Target, a nitrite transporter: MFNPDKYLTVRWQMGGRVYPILDCYGLVHEVRKDLGLPEWPLFEAVTKDGRQMADFCEEYRKQIKQCQPSPGAVAACYNGGLIGHLAVVVEIGGELMAAESNPKRNITFMPMARFERRFQKVEYYQ

Starting minibinder, 64 residues: NLDLDEVNDNPEPKEEFYEQMESLGGRPALEKRLAATTDPRIRRALQRALALLDRYEERERRAQ

Computed backbone of the complex, before any changes:
Amino acid sequence: MFNPDKYLTVRWQMGGRVYPILDCYGLVHEVRKDLGLPEWPLFEAVTKDGRQMADFCEEYRKQIKQCQPSPGAVAACYNGGLIGHLAVVVEIGGELMAAESNPKRNITFMPMARFERRFQKVEYYQ
Amino acid sequence: NLDLDEVNDNPEPKEEFYEQMESLGGRPALEKRLAATTDPRIRRALQRALALLDRYEERERRAQ
């Protein structure tokens, strides 16, 4: 079961992969690990360049199955035709929320419907 | 890591942070969960969140 309390001190840093310093990739990885879900591949090459993150995600998504939003699913967030952000779907109080680490707010939890309105498109993968 | 703490530990507590804590049940709920948890990482996270709430509330008092 997801516990949001662990993540309240998460702070964003580009390339952050070690709790509690986690970029958007790092948060997704940490949450999925805590939920006992299969890990996405190591992110060692996607650290400081948003184009590298988009390129990696575009190639990796071809290898995995798209799904409906559900706890643990990775939300791939598109602006301008490229994946520009990642979040992970979690359940808090019976409601699906996007958990994300971003440079402005660090950790946030936002209802999925509200989260999706921030982007041109959101796709989910598990 | 000193550099990580100084670079990313700098957001002043904002209204958005306060609103997010309220959505998680506010100070009373955070304190209740802090008293109940046995996981040291979760305890540390709750203590930090409560400390940020203290700073936010103090700042709001000074602004009055």

The site had two main parts: a helical patch around target D5, K6 and L8, flanked by T9, R11, Y19 and E30, and a strand running from R105 to F109. Binder helices 2 and 3 covered the helical patch, while helix 1 met the strand. All structures and outcomes here were computed, and none was checked by experiment. Each step changed the parent, meaning the best binder up to that point.

Step 1 tried L to F at position 4, R to I at 33 and R to E at 41, which greatly worsened predicted binding. Binder L4, in a loop, had no steady contact, but R33 and R41 had formed salt bridges with target D5 and E30. Losing those pairs may have hurt, although the variant could not be placed reliably and no change was isolated. The starting design remained the parent.

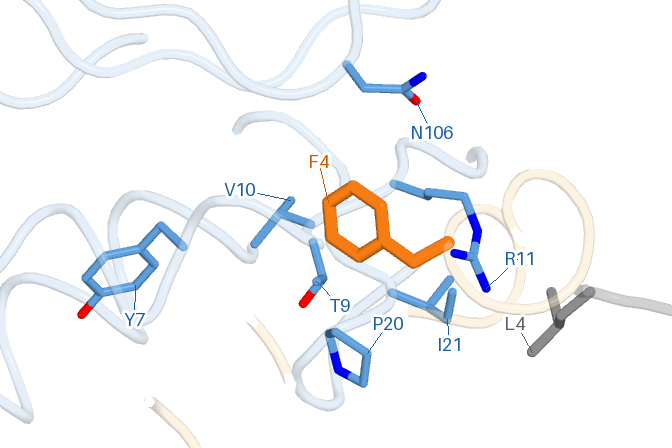
L to F at position 4, overlaid on the parent's pose, with the old side chain gray, the new one orange and target residues, including Y7, R11 and I21, blue. Dashes in these pictures mark polar contacts in a single prediction; the text follows the consensus of the predictions, so the two can differ.

Step 2, K to T at position 14, gave a loss in predicted affinity and was dropped. Binder K14, on helix 1, had only grazed target K104, so its contacts did not explain the loss.

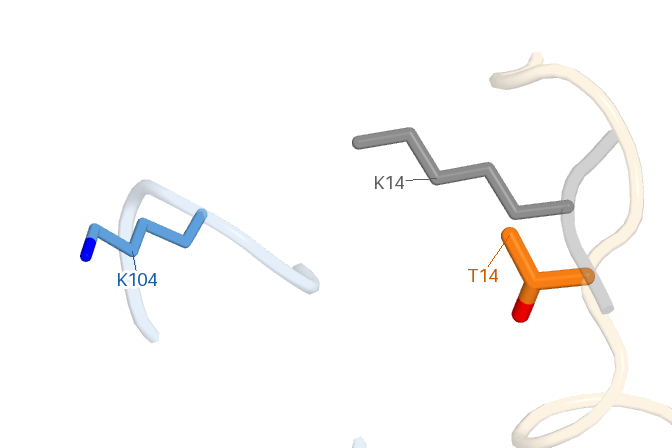
K to T at position 14, with target K104.

With E to F at position 16, L to Y at 30 and R to Y at 41 in step 3, the complex was expected to form far less readily. Binder E16 had brushed target R105, and L30 had lightly touched D5 and L8. Tyrosine could not reproduce the bridge from binder R41 to target E30, and three new rings may have been hard to fit. The parent stayed.

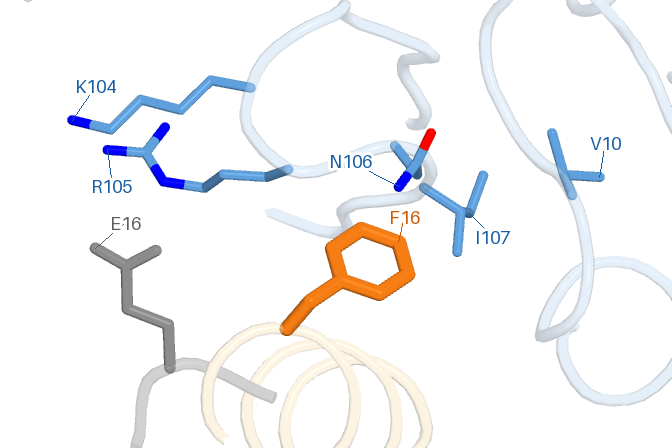
E to F at position 16, overlaid on the parent's pose, with target V10 and K104 to I107.

In step 4, modelled binding with Q to Y at position 20 worsened sharply, and the change was discarded. Binder Q20, on helix 1, had hydrogen bonded to the backbone of target I107 and F109 while resting against T108. An amide can both donate and accept hydrogen bonds along a strand edge, and a bulky phenol probably could not match that geometry.

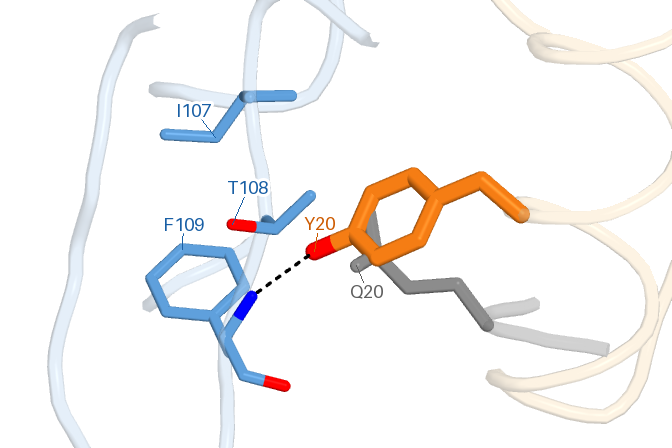
Q to Y at position 20, with target I107, T108 and F109.

Step 5 tried L to A at position 46, which weakened predicted binding and was not kept. Binder L46, on helix 3, had lain against target D5. Alanine was probably too short to fill the same space.

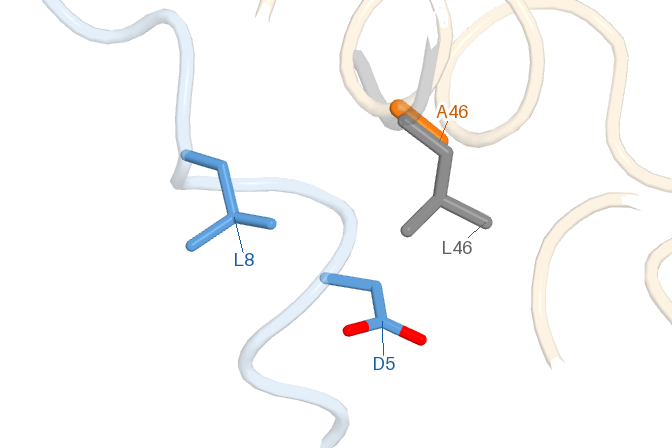
L to A at position 46, overlaid on the parent's pose, with target D5 and L8.

Step 6, N to Y at position 8, showed a loss in computed affinity and was set aside. This binder loop residue had made only glancing contact with target R11 and Q13. With no dependable placement for the variant, the cause stayed unclear.

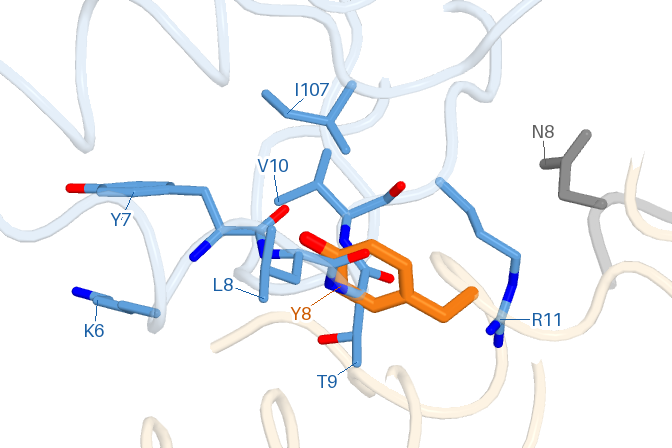
N to Y at position 8, overlaid on the parent's pose, with target K6 to R11 and I107.

After N to D at position 8, L to V at 30 and R to N at 33 in step 7, the complex was predicted to form much less readily. Binder N8 and L30 had hardly touched the target, whereas R33, on helix 2, had paired with target D5. The short, neutral asparagine was therefore the likeliest culprit, though it was not tested alone. None was carried forward.

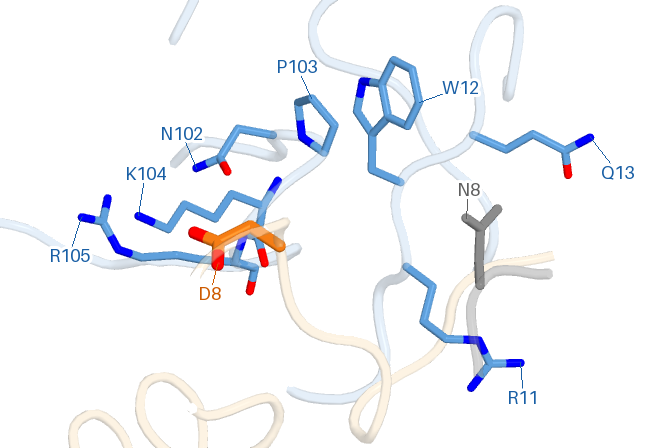
N to D at position 8, overlaid on the parent's pose, with target R11 to Q13 and N102 to R105.

In step 8, predicted binding with Q to Y at position 20, R to M at 41 and A to T at 45 fell steeply, leaving the parent in place. The tyrosine had already been costly by itself. Methionine also removed the charge facing target E30, and the branched threonine may have crowded target K6 and T9, where binder A45 had nestled.

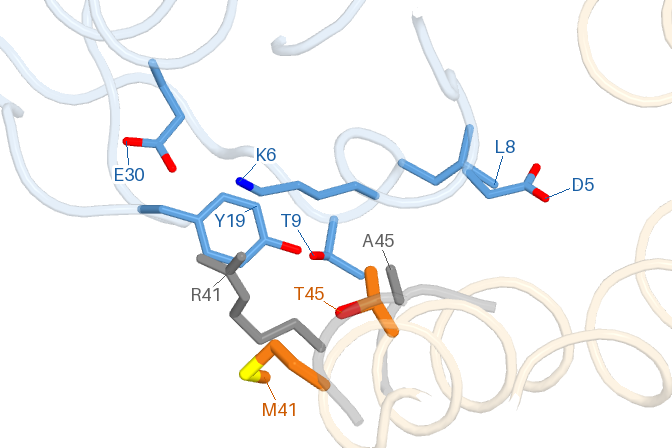
A to T at position 45 and R to M at 41, overlaid on the parent's pose, with target K6, T9, Y19 and E30.

Step 9 combined E to F at position 16, R to M at 33 and I to V at 42, which made modelled binding far worse. Binder E16 had scarcely reached target R105. Methionine could not keep the salt bridge to target D5, and valine shortened a side chain that had leaned on target K6. Either could have contributed, and the set was rejected.

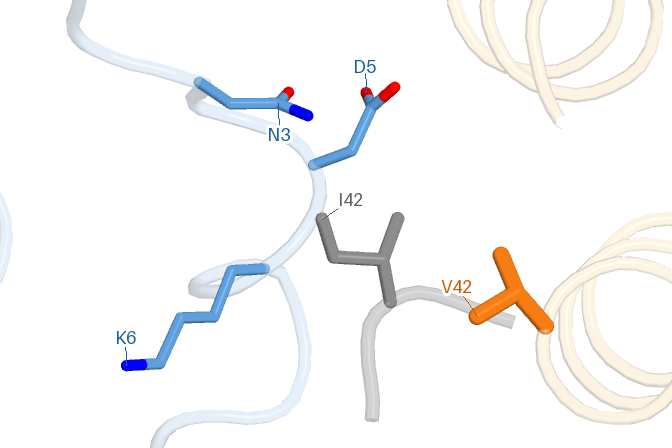
I to V at position 42, overlaid on the parent's pose, with target N3, D5 and K6.

Step 10, L to F at position 4, P to D at 11 and L to S at 30, lost predicted affinity and was dropped. These binder residues had at most light contacts, P11 with target N106 and L30 with target D5 and L8. That explained little, though replacing a proline and a helical leucine might have unsettled the binder's own fold.

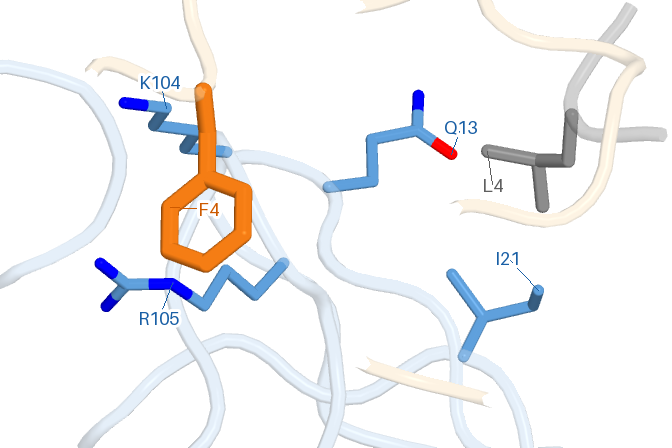
L to F at position 4, overlaid on the parent's pose, with target Q13, I21, K104 and R105.

With Q to W at position 20 and M to F at 21 in step 11, the complex was expected to form less readily, so the parent stood. An aromatic ring again replaced the amide that had bonded to the target strand, a plausible cause. Binder M21 had rested on target L8, but the effect of phenylalanine there could not be separated.

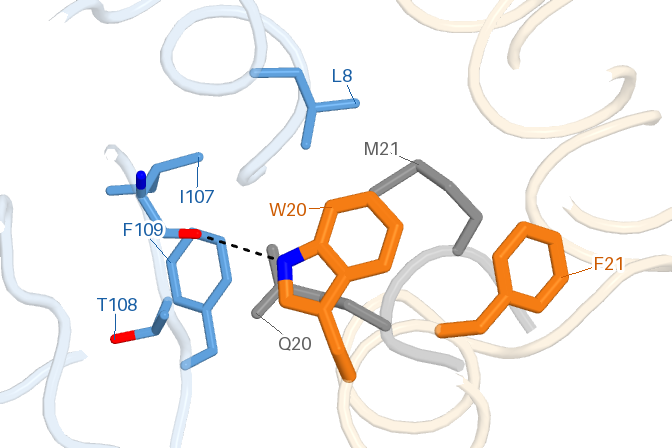
Q to W at position 20 and M to F at 21, with target L8 and I107 to F109.

In step 12, computed binding with R to Y at position 33 worsened greatly, and the change was discarded. Binder R33 had both lain against target D5 and paired with its charge, and tyrosine offered bulk without charge. Together with the earlier variants carrying I, N or M here, this single change suggested that the salt bridge mattered.

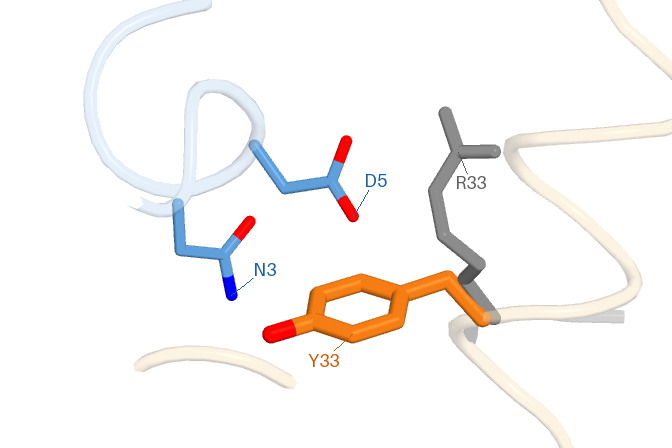
R to Y at position 33, overlaid on the parent's pose, with target N3 and D5.

Step 13 tried E to A at position 16 and S to L at 23, which greatly improved predicted binding and gave a new parent. On helix 1, position 16 only brushed target R105 before and after. Binder S23 had no steady partner, whereas L23 settled against target I92, M97 and F109. Covering that hydrophobic patch was the likeliest source of the gain, although neither change was tried alone. The binder also shifted: its V7 reached target I21, its E12 and E19 bridged to target R11 and R114, and its M21 left target L8.

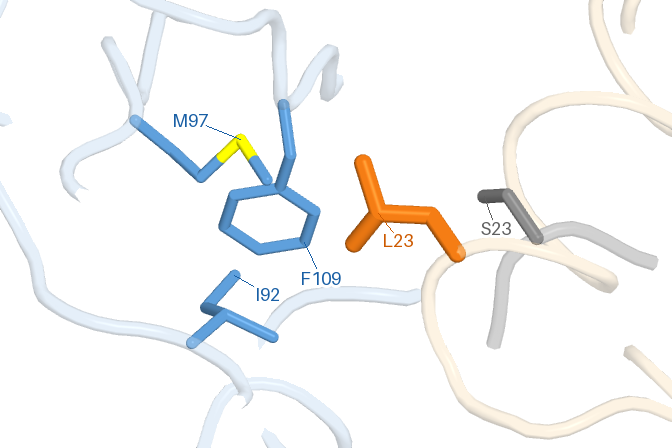
S to L at position 23, with target I92, M97 and F109.

Step 14, E to W at position 19, left predicted affinity about the same and was not adopted. The salt bridge from binder E19 to target R114 disappeared, and tryptophan found no lasting contact. As the pose moved, binder E12 lost its bridge to target R11 and Q20 its packing against target F109. Those bridges apparently added little, as is common for charge pairs exposed to water.

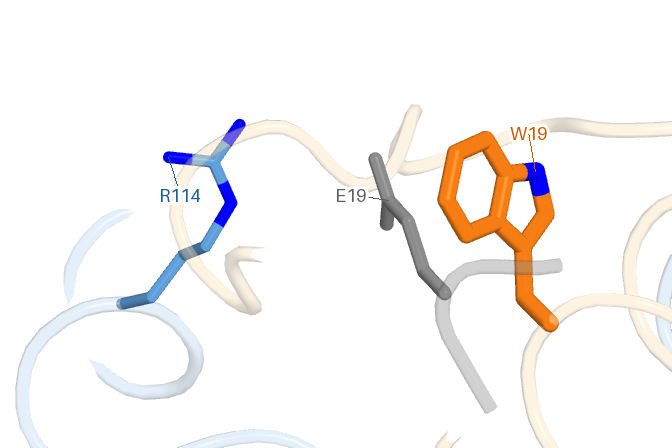
E to W at position 19, with target R114.

With V to G at position 7 in step 15, the complex was predicted to form more readily, and this variant became the parent. Binder V7 had touched target R11, Q13 and I21, while glycine made no steady contact. In the shifted pose, binder D5 formed salt bridges with target K104 and R105, and binder E12 lost its bridge to R11. Glycine's flexibility may have let the loop find a more favorable position.

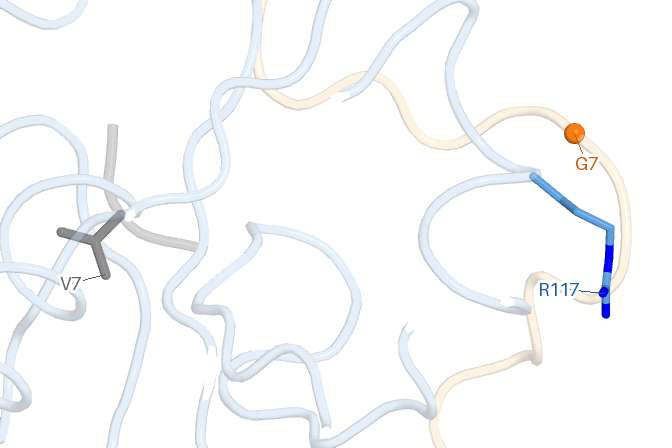
V to G at position 7, with the old binder overlaid on the new pose and target R117 drawn.

In step 16, modelled binding with D to P at position 5, Q to N at 20 and R to E at 41 improved, and all three were carried forward. Binder P5 rested on target R11, giving up the aspartate's bridges to K104 and R105. Binder N20 retained an amide, keeping the backbone hydrogen bond to target I107 and the packing against F109, but not the bonds to T108 and F109. Binder R41 had touched target Y19 and sat near the like charge of K6. E41 instead paired with K6, though it lay close to the acidic target E30.

The pose shifted too. Among other differences, binder E19 switched from target R114 to R105, binder L30 settled on target L8, and binder P11 lost a backbone hydrogen bond to R105. The charge reversal at 41 plausibly helped, but it had also been part of the large loss in step 1, and no single change could be credited.

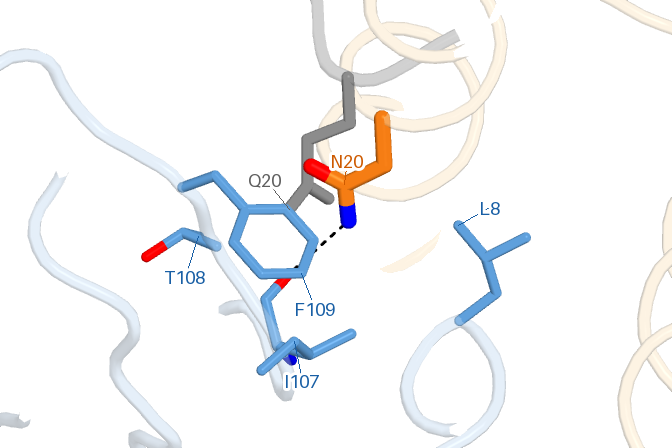
Q to N at position 20, with target L8 and I107 to F109.

Step 17 tried E to K at position 19, R to P at 33 and A to M at 45, which severely weakened predicted binding and was rejected. Lysine put a positive charge where binder E19 had paired with target R105. Proline removed the bridge to target D5 and could have distorted helix 2, while methionine may have been too large beside target K6. The variant had no reliable pose to distinguish these explanations.

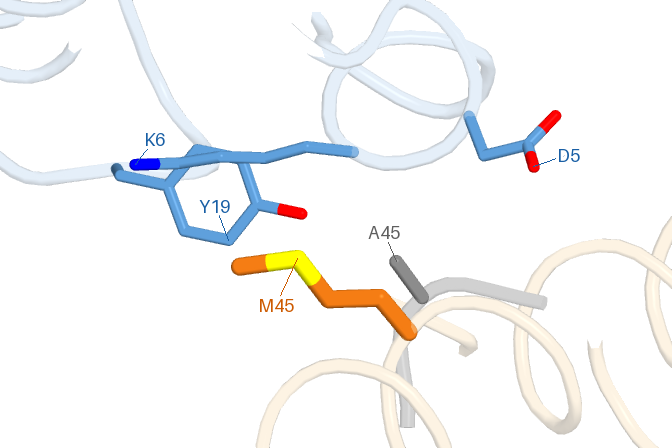
A to M at position 45, overlaid on the parent's pose, with target D5, K6 and Y19.

Step 18, P to E at position 5 and E to D at 6, gave essentially no change in computed affinity, and the parent was retained. Binder P5 had rested on target R11 and E6 had grazed it. Neither replacement held a steady contact, suggesting that these loop contacts were dispensable.

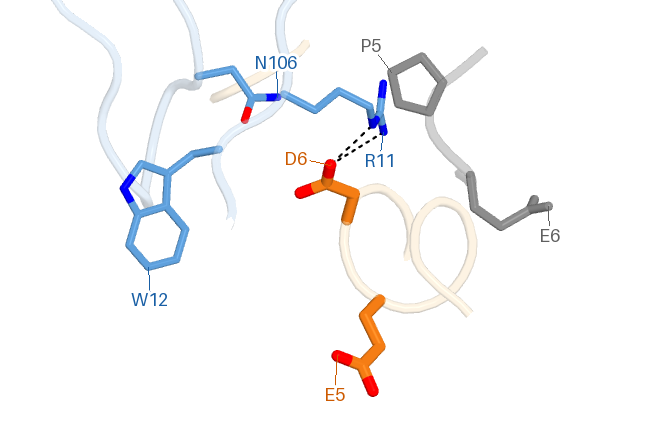
P to E at position 5 and E to D at 6, with the old binder overlaid on the new pose and target R11, W12 and N106 drawn.

The best design overall came from step 16. It carried P5, G7, A16, N20, L23 and E41, had a confidently modelled interface, and was predicted to bind far better than the start.

Its sequence: NLDLPEGNDNPEPKEAFYENMELLGGRPALEKRLAATTDPEIRRALQRALALLDRYEERERRAQ

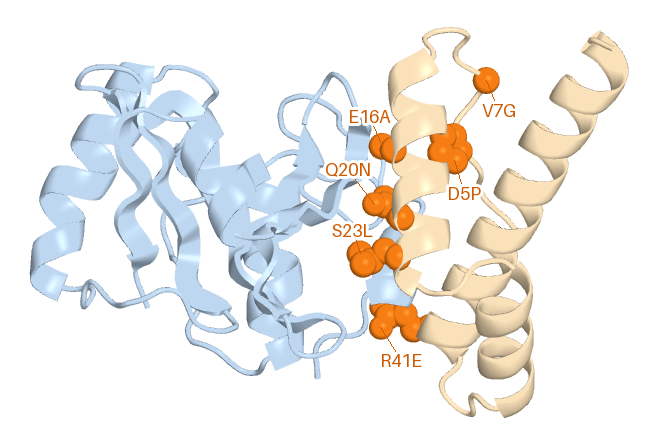
The whole final complex, with the target pale blue, the binder pale orange and side chains that differ from the start as orange spheres.

Along the target strand, the predictions favored a hydrophobic side chain such as leucine at binder position 23, against target I92, M97 and F109, which arrived together with a small alanine at 16. They also favored an amide at 20, either Q or N, to hydrogen bond to the strand's backbone. At the helical patch, they favored arginine at 33 and leucine at 46 against target D5. The best model surrounded target K6 with binder E41, I42 and A45, and covered target L8 with the nonpolar binder L24, L30 and A49, though none of these was tested singly.

In the binder's loop, glycine was preferred to valine at 7, while positions 5 and 6 tolerated change, as did 19 on helix 1 when changed alone. The predictions argued against aromatic rings at 20, losing the arginine at 33, trimming 46 to alanine, threonine at 14 and tyrosine at 8, and, less certainly, against larger side chains at 45.